A Minibinder Against a Flavobacterium DUF6252 Protein

A loop tyrosine, offering both an aromatic ring and a hydroxyl, marks this site on a DUF6252 family protein from Flavobacterium. The surrounding surface is mostly strands, mixing hydrophobic and charged side chains.

Target sequence: MKKFSVLLFLVLALSSCEEDIRFNNPSMQALKDNVFWRALNTTATVQADGSLLIEGQTRDEVFQLQTAETAIKRYVLGEGNASNVTYKIIATEGQFEYETGTNAASGQIVITEYDTAAKTVSGTFRCSVESASGSLLVGNTVVFREGVFYKIPIK

Starting binder, 86 residues: SELEKDPNTFLFVTEDENGEYSVRLMSSPNNEDYPKYKGKSGLTEKEAYEKAKEIAKKYKFRQQIIFENEETGEVTVYDREEFLKQ

Here is the predicted structure of the unmutated complex.
């Protein structure tokens, strides 16, 4: 059994790029308006000014977390803060964009792990994002709670 | 030890502004264990820790246990095995 299992694992690894490999699986997920939400693709980029951009995409959505720097700490969102969240939906009516609000603290992003050897970043988030017009399907405000990003590869 | 098959399973423990705790197993809706336990709320701190330990013993998930205070924004993160040593 173990010898056969090891051989089968080697064959699968040679013929399949990502299945059955014991690496950290990147993920970004939350409760979006109290419904489970998970990105299909995730990336992170350290920008020229030293800020960190963490992006998750679904078929119709682009979600972006931006922290002012890469340090392991809590980054407060909202008016007067350098860190923000943006959320874009492609709907039948067009594209609609949301971002962290201007009138009060809109939540936070917490970097809990920054692994320079593995080139990954992990942490938590919660936020309220607002649009002036919203979409007919989502409205003017979207709330993300209990958000995590885990082992996101840094380009 | 045995690894959980759902790499995206997290245990979230949150304290609201009234000091009441909730415990939720955050996983894909298609995870076999997710439909059996979605969460418990209205807990004291002691009850939340006891519940979190119960869940962490029962479900061998790979991901983290996350404690969040919704009022202050403070976050504490444990690995499952680290948490069980508490």
């Amino acid at each position: 059994m173990k010898k056969f299992s090891v051989l089968l694992f080697l064959v699968l690894a040679l013929s399949s790029c990502e299945e059955d490999i014991r690496f950290n699986n990147p993920s970004m997920q939350a409760l979006k308006d109290n419904v489970f939400w998970r990105a299909l693709n995730t990336t992170a980029t350290v920008q020229a000014d030293g800020s960190l951009l963490i992006e998750g995409q679904t078929r119709d959505e682009v979600f972006q977390l931006q922290t002012a720097e890469t340090a392991i700490k809590r980054y407060v969102l909202g008016e007067g803060n350098a860190s923000n969240v943006t959320y874009k939906i492609i709907a039948t009516e067009g594209q609609f964009e949301y971002e962290t609000g201007t009138n009060a603290a809109s939540g936070q992003i917490v970097i809990t792990e920054y692994d320079t050897a593995a080139k990954t970043v992990s942490g938590t988030f919660r936020c309220s994002v607002e649009s002036a017009s919203g979409s007919l399907l989502v409205g003017n405000t979207v709330v993300f709670r209990e958000g995590v990003f885990y082992k996101i590869p840094i380009k | 030890s045995e690894l959980e098959k759902d790499p995206n399973t997290f245990l979230f423990v949150t304290e609201d502004e009234n000091g009441e705790y909730s415990v939720r197993l955050m996983s894909s809706p298609n995870n076999e264990d997710y439909p059996k336990y979605k969460g418990k709320s209205g807990l004291t701190e002691k009850e939340a820790y006891e519940k979190a330990k119960e869940i962490a013993k029962k479900y061998k998930f790979r991901q983290q246990i996350i404690f969040e205070n919704e009022e202050t924004g403070e976050v504490t993160v444990y690995d499952r095995e680290e948490f069980l040593k508490q």

All structures and binding effects here are computer predictions, not measurements. Each variant is made from the baseline, the best design so far, and compared with it.

1. Binder Gly73 makes a backbone hydrogen bond to target Gln108. What p.Gly73Asn does to predicted binding is leave it about as is. Asn73 keeps that bond, packs on Gln108 and hydrogen-bonds to target Arg126, but binder Val75 loses target Val110. Gains and loss may cancel, and Gly73 stays.

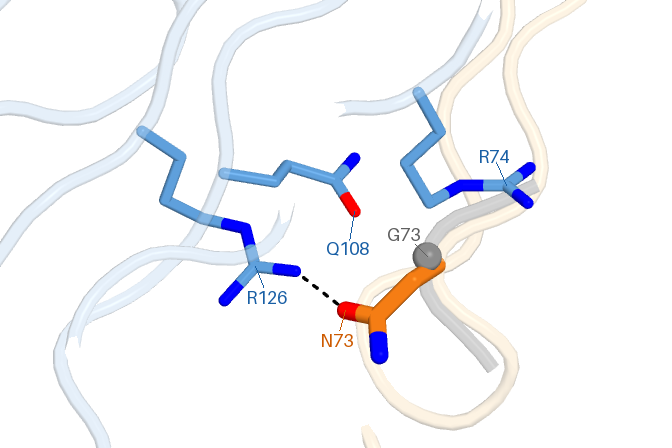
The p.Gly73Asn site, with the old residue gray, the new one orange, and target Arg74, Gln108 and Arg126 blue. The close-ups each come from a single predicted structure, whose polar contacts are dashed; the description keeps to bonds found in a majority of the models.

2. Binder Asn8 hydrogen-bonds to target Ser27, packs on Ser27 and Arg38, and makes a backbone bond to Gln29. The mutation p.Asn8Leu has little effect on predicted binding. Leucine loses only the Ser27 hydrogen bond, which therefore seems dispensable. The baseline stands.

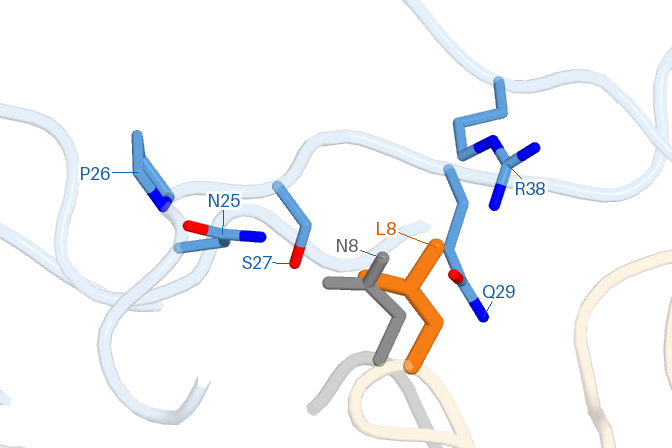
The p.Asn8Leu site near target Ser27, Gln29 and Arg38.

3. Binder Phe61 has no stable contact with the target. After p.Phe61Asn, the binder is predicted to bind tighter. Asn61 makes no lasting contact either. Binder Asn8 trades contacts with target Ser27 and Gln29 for Tyr150, and binder Gln63 stops packing on that tyrosine. These changes do not explain the gain, but the variant becomes the baseline.

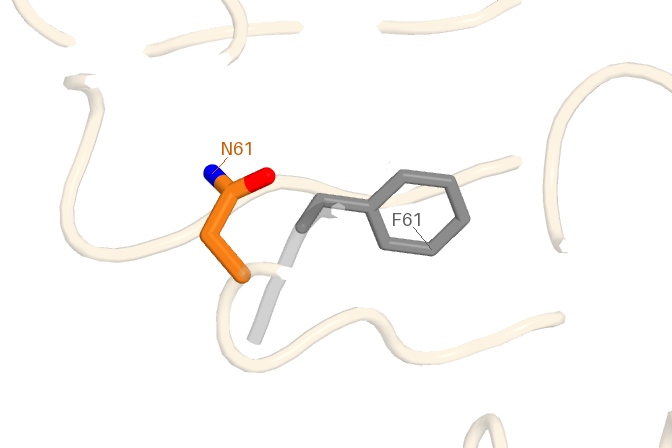
The p.Phe61Asn site, with no target residue close enough to draw.

4. Binder Asn69 and Thr72 graze target Arg126 and Arg74, respectively. The pair p.Asn69Tyr+p.Thr72Asp strongly disfavors binding in the model. Tyr69 still only grazes Arg126, Asp72 makes a backbone bond to Arg74, and the pose shifts. Binder Glu70 swaps its backbone bond to Arg126 for a salt bridge. The loop here may be distorted, though neither mutation can be blamed alone. Both are dropped.

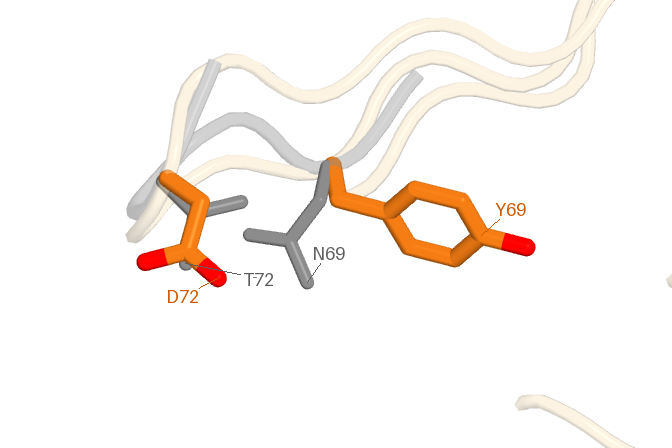
The p.Asn69Tyr+p.Thr72Asp sites, with no target residue within drawing range.

5. Binder Arg62 hydrogen-bonds to target Tyr150. What p.Arg62Leu does to predicted binding is strengthen it. Leu62 has no steady partner, but binder Gln63 again packs on Tyr150, while Asn8 returns from Tyr150 to target Ser27. Removing the long arginine may let its neighbours settle better. This is the new baseline.

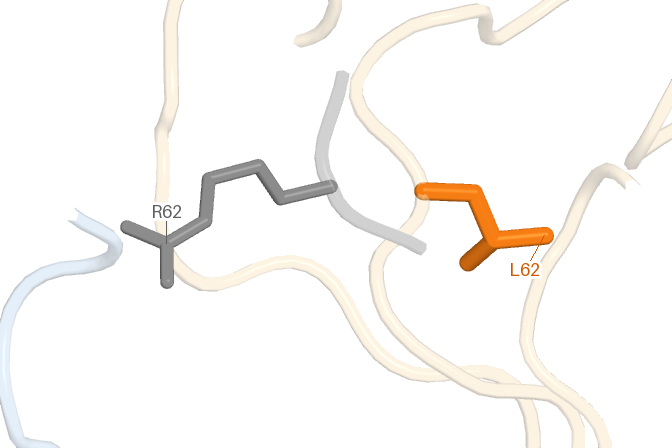
The p.Arg62Leu site, old binder laid onto the new pose, with no target residue near enough to show.

6. Binder Glu70 makes a backbone bond to target Arg126, and Val75 packs on target Val110. Together, p.Glu70Asp+p.Val75Asn weaken predicted binding. Asp70 adds a salt bridge to Arg126 as binder Glu68 loses its own, and Asn75 leaves Val110 to hydrogen-bond with target Thr124. Trading hydrophobic packing for a polar bond may be the cost, although the pair is not separated. Neither is kept.

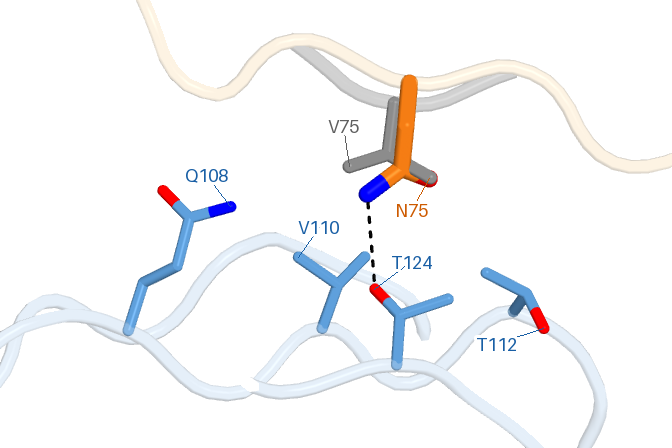
The p.Val75Asn site near target Val110, Thr112 and Thr124.

7. Binder Pro7 brushes target Asn25, and Ile66 packs on target Thr124. After p.Pro7Asp+p.Ile66Gly, the binder is expected to bind much more loosely. Neither new residue holds a contact. Glycine removes packing and tends to destabilize strands, making it the likelier cause, but the aspartate may contribute. The baseline is unchanged.

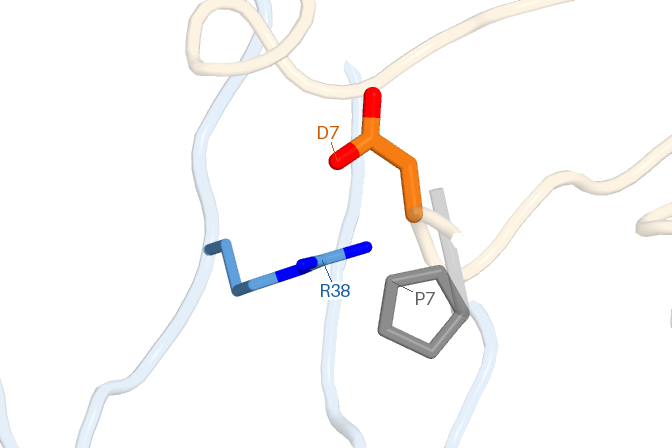
The p.Pro7Asp site near target Arg38, old binder laid onto the new pose.

8. Binder Phe12, on the first strand, packs on target Glu146 and Val148. Placing p.Phe12Arg in this binding region strongly disfavors predicted binding. Arg12 touches both, adds target Thr124 and hydrogen-bonds to the backbone of Glu146 and Gly147, yet the pose shifts. A flexible, charged chain probably substitutes poorly for a flat hydrophobic ring, whatever contacts it adds. Phe12 stays.

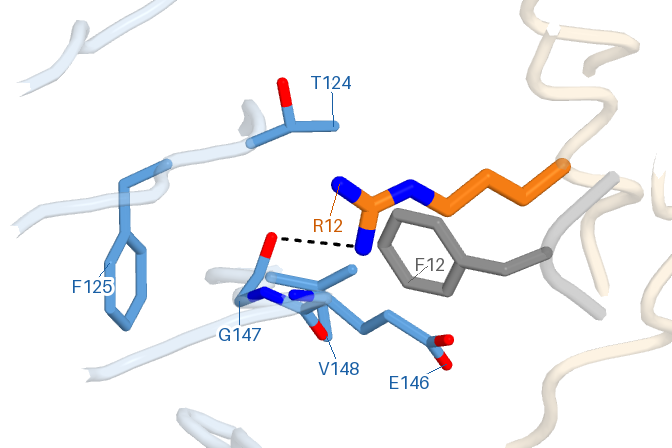
The p.Phe12Arg site near target Thr124, Glu146, Gly147 and Val148.

9. Binder Tyr34 has no regular partner, while Glu68 forms a salt bridge with target Arg126. What p.Tyr34Trp+p.Glu68Gln does to modelled binding is leave it much as it was. Trp34 packs on target Leu31, and uncharged Gln68 loses the bridge, merely skimming target Glu146. Either the new packing offsets the loss or both matter little. The pair is not adopted.

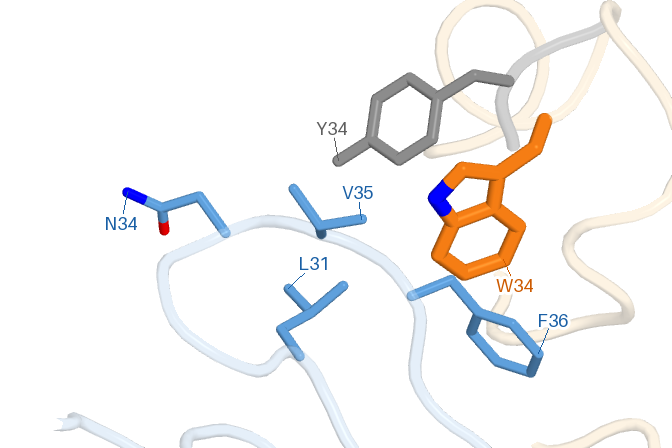
The p.Tyr34Trp site near target Leu31 and Phe36.

10. Binder Gln64, on the fourth strand, packs on target Tyr150. The mutation p.Gln64His weakens predicted binding. His64 still packs there, and binder Asn8 gains a hydrogen bond to target Ser27, so the contacts offer no clear explanation. Glutamine's reach and flexibility may fit the tyrosine better, and it is retained.

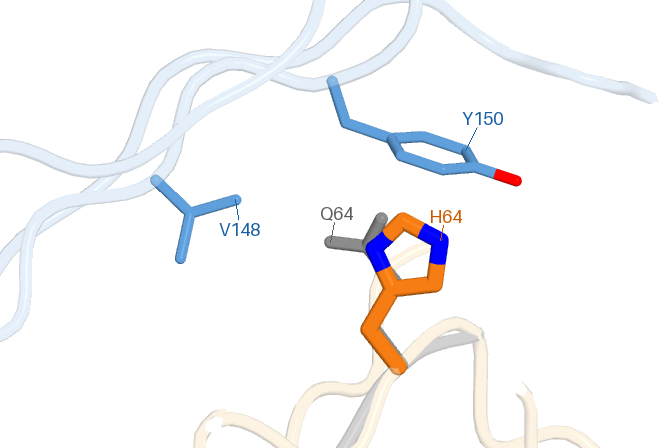
The p.Gln64His site near target Val148 and Tyr150.

11. Binder Pro35 lacks a steady target contact, and Glu68 pairs with target Arg126. After p.Pro35Glu+p.Glu68Asp, the binder is predicted to bind tighter. Glu35 finds no lasting partner, while Asp68 keeps the salt bridge. Binder Met26 gains packing on target Ala30, and Glu70 loses its backbone bond to Arg126. The shorter acid may hold the bridge with less freedom to move, but the credit cannot be divided. Both mutations enter the baseline.

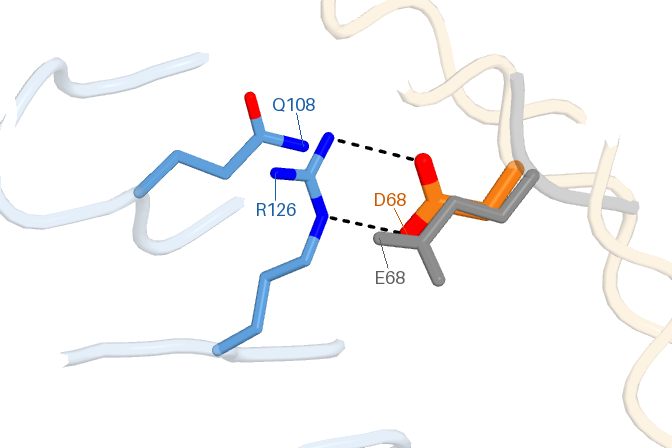
The p.Glu68Asp site near target Gln108 and Arg126.

12. Binder Phe12 rests against target Glu146 and Val148. The mutation p.Phe12Val strongly disfavors binding in the prediction. Valine reaches only Val148, and the pose shifts: binder Asp6 and Asn8 lose their bonds to target Arg38, and Phe10 leaves target Gln29. Read with the arginine variant, this suggests that the position needs the ring's size and shape as well as hydrophobicity. The baseline holds.

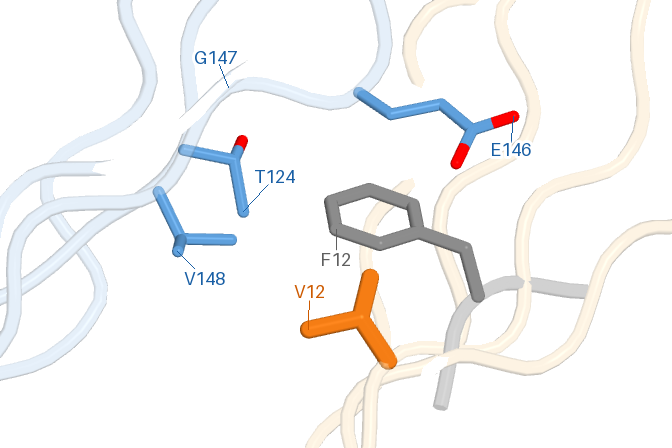
The p.Phe12Val site near target Glu146 and Val148.

13. Binder Phe10 packs on target Gln29, Val148 and Tyr150, while Tyr34 just brushes target Phe36. What p.Phe10Tyr+p.Tyr34Phe does to expected binding is leave it essentially as is. Tyr10 keeps all three contacts and adds a hydrogen bond to target Ser27, while Phe34 has no stable contact. The shared ring probably does the work at position 10. Neither change is carried forward.

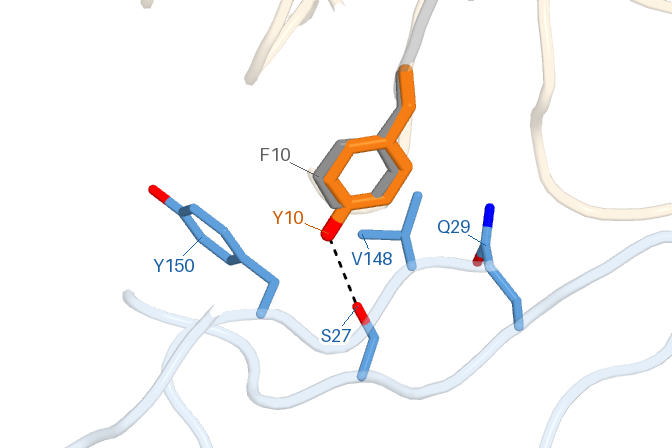
The p.Phe10Tyr site near target Ser27, Gln29, Val148 and Tyr150.

14. Binder Pro7, in a loop, now lightly touches target Phe23. The mutation p.Pro7Arg has no appreciable effect on predicted binding. Arg7 only skims target Asn24 and Asn25, so its charge apparently finds little use. Proline remains.

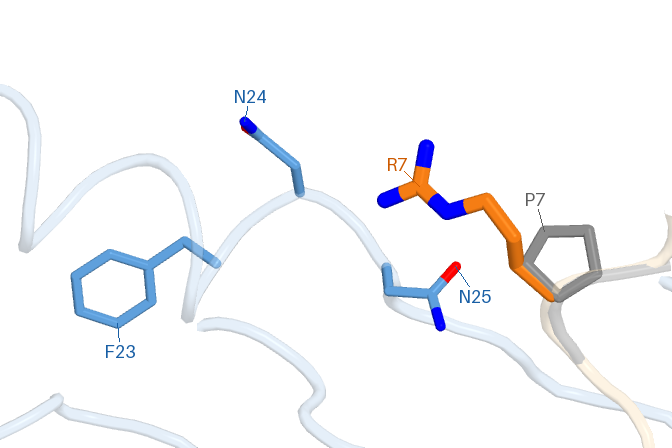
The p.Pro7Arg site near target Phe23, Asn24 and Asn25.

15. Binder Pro7 again starts from its glancing contact with target Phe23. After p.Pro7Leu, the binder is predicted to bind about as before. Leu7 scarcely reaches target Asn25, and the baseline stays. Tolerance of both arginine and leucine points further toward Gly66 as the problem in variant 7, though aspartate is never tested alone.

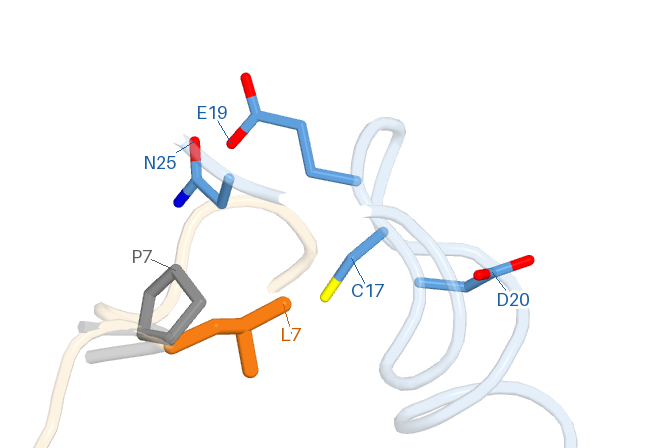
The p.Pro7Leu site near target Glu19, Asp20 and Asn25, old binder laid onto the new pose.

16. Binder Gln64 lies against target Tyr150. Introducing p.Gln64Asp disfavors predicted binding. Asp64 keeps the packing and adds a hydrogen bond to Tyr150, but the pose shifts. Binder Thr14 gains contacts with target Glu146, while the bonds to target Arg38 and the packing of binder Phe10 on target Gln29 disappear. Like histidine, aspartate may lack glutamine's flexible reach. It is not kept.

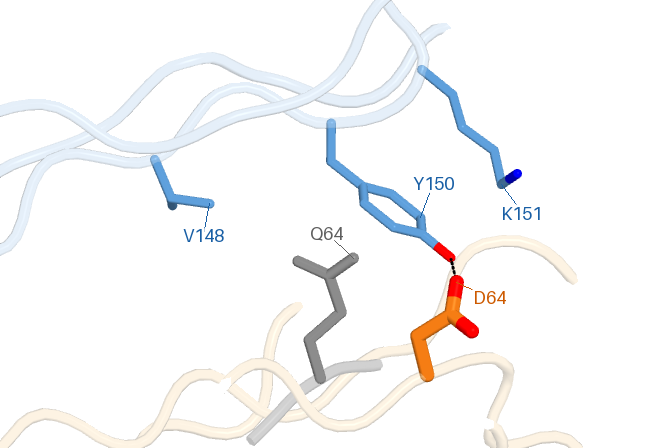
The p.Gln64Asp site near target Val148, Tyr150 and Lys151.

17. Binder Arg24, on the second strand, packs on target Leu31 and Glu146 and forms a salt bridge with the latter, despite the like charge of target Arg145 nearby. What p.Arg24Ile does to predicted binding is weaken it greatly. The binder takes a different pose, with Ile24 against target Arg22. The charge pair and long side chain probably help fix the orientation. Arg24 stays.

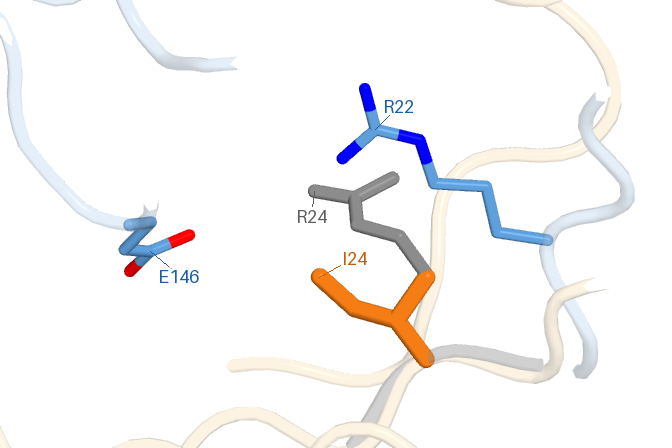
The p.Arg24Ile site with target Arg22 and Glu146, old binder laid onto the new pose.

The best design is variant 11, carrying p.Pro35Glu+p.Phe61Asn+p.Arg62Leu+p.Glu68Asp. It is predicted to bind far better than the start, with a confidently modelled interface, although only Asp68 among the four steadily touches the target.

Final sequence: SELEKDPNTFLFVTEDENGEYSVRLMSSPNNEDYEKYKGKSGLTEKEAYEKAKEIAKKYKNLQQIIFDNEETGEVTVYDREEFLKQ

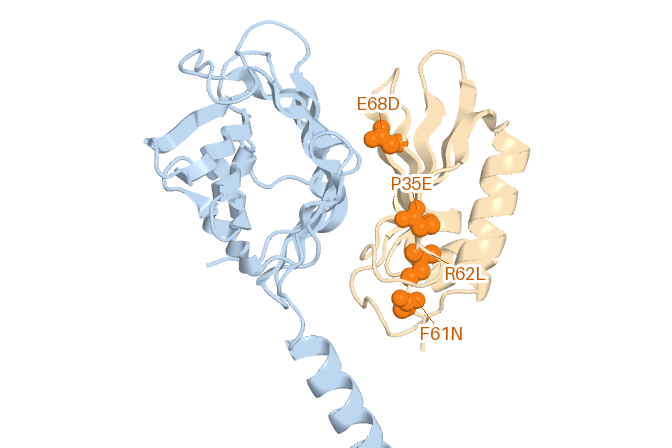
The final complex, target pale blue and binder pale orange, with side chains that differ from the start as orange spheres.

For this target, the predictions favor phenylalanine at binder position 12 against target Glu146 and Val148, arginine at 24 pairing with Glu146, and glutamine at 64 against Tyr150. An aromatic ring at 10 covers target Gln29, Val148 and Tyr150. Less directly, they favor hydrophobic side chains at binder 66 and 75, facing target Thr124 and Val110, and an acid at 68 facing Arg126. Binder Met26 and Pro29 against target Phe36, and binder Asp6 paired with target Arg38, also contribute contacts but are untested.

Binder positions 7, 8 and 73 tolerate the single mutations tried, while 61 and 62 fare better as asparagine and leucine. The predictions argue against replacing Phe12, Arg24 or Gln64, and against stripping away hydrophobic packing. An added hydrogen bond is no reason to keep a mutation, especially when the pose moves with it.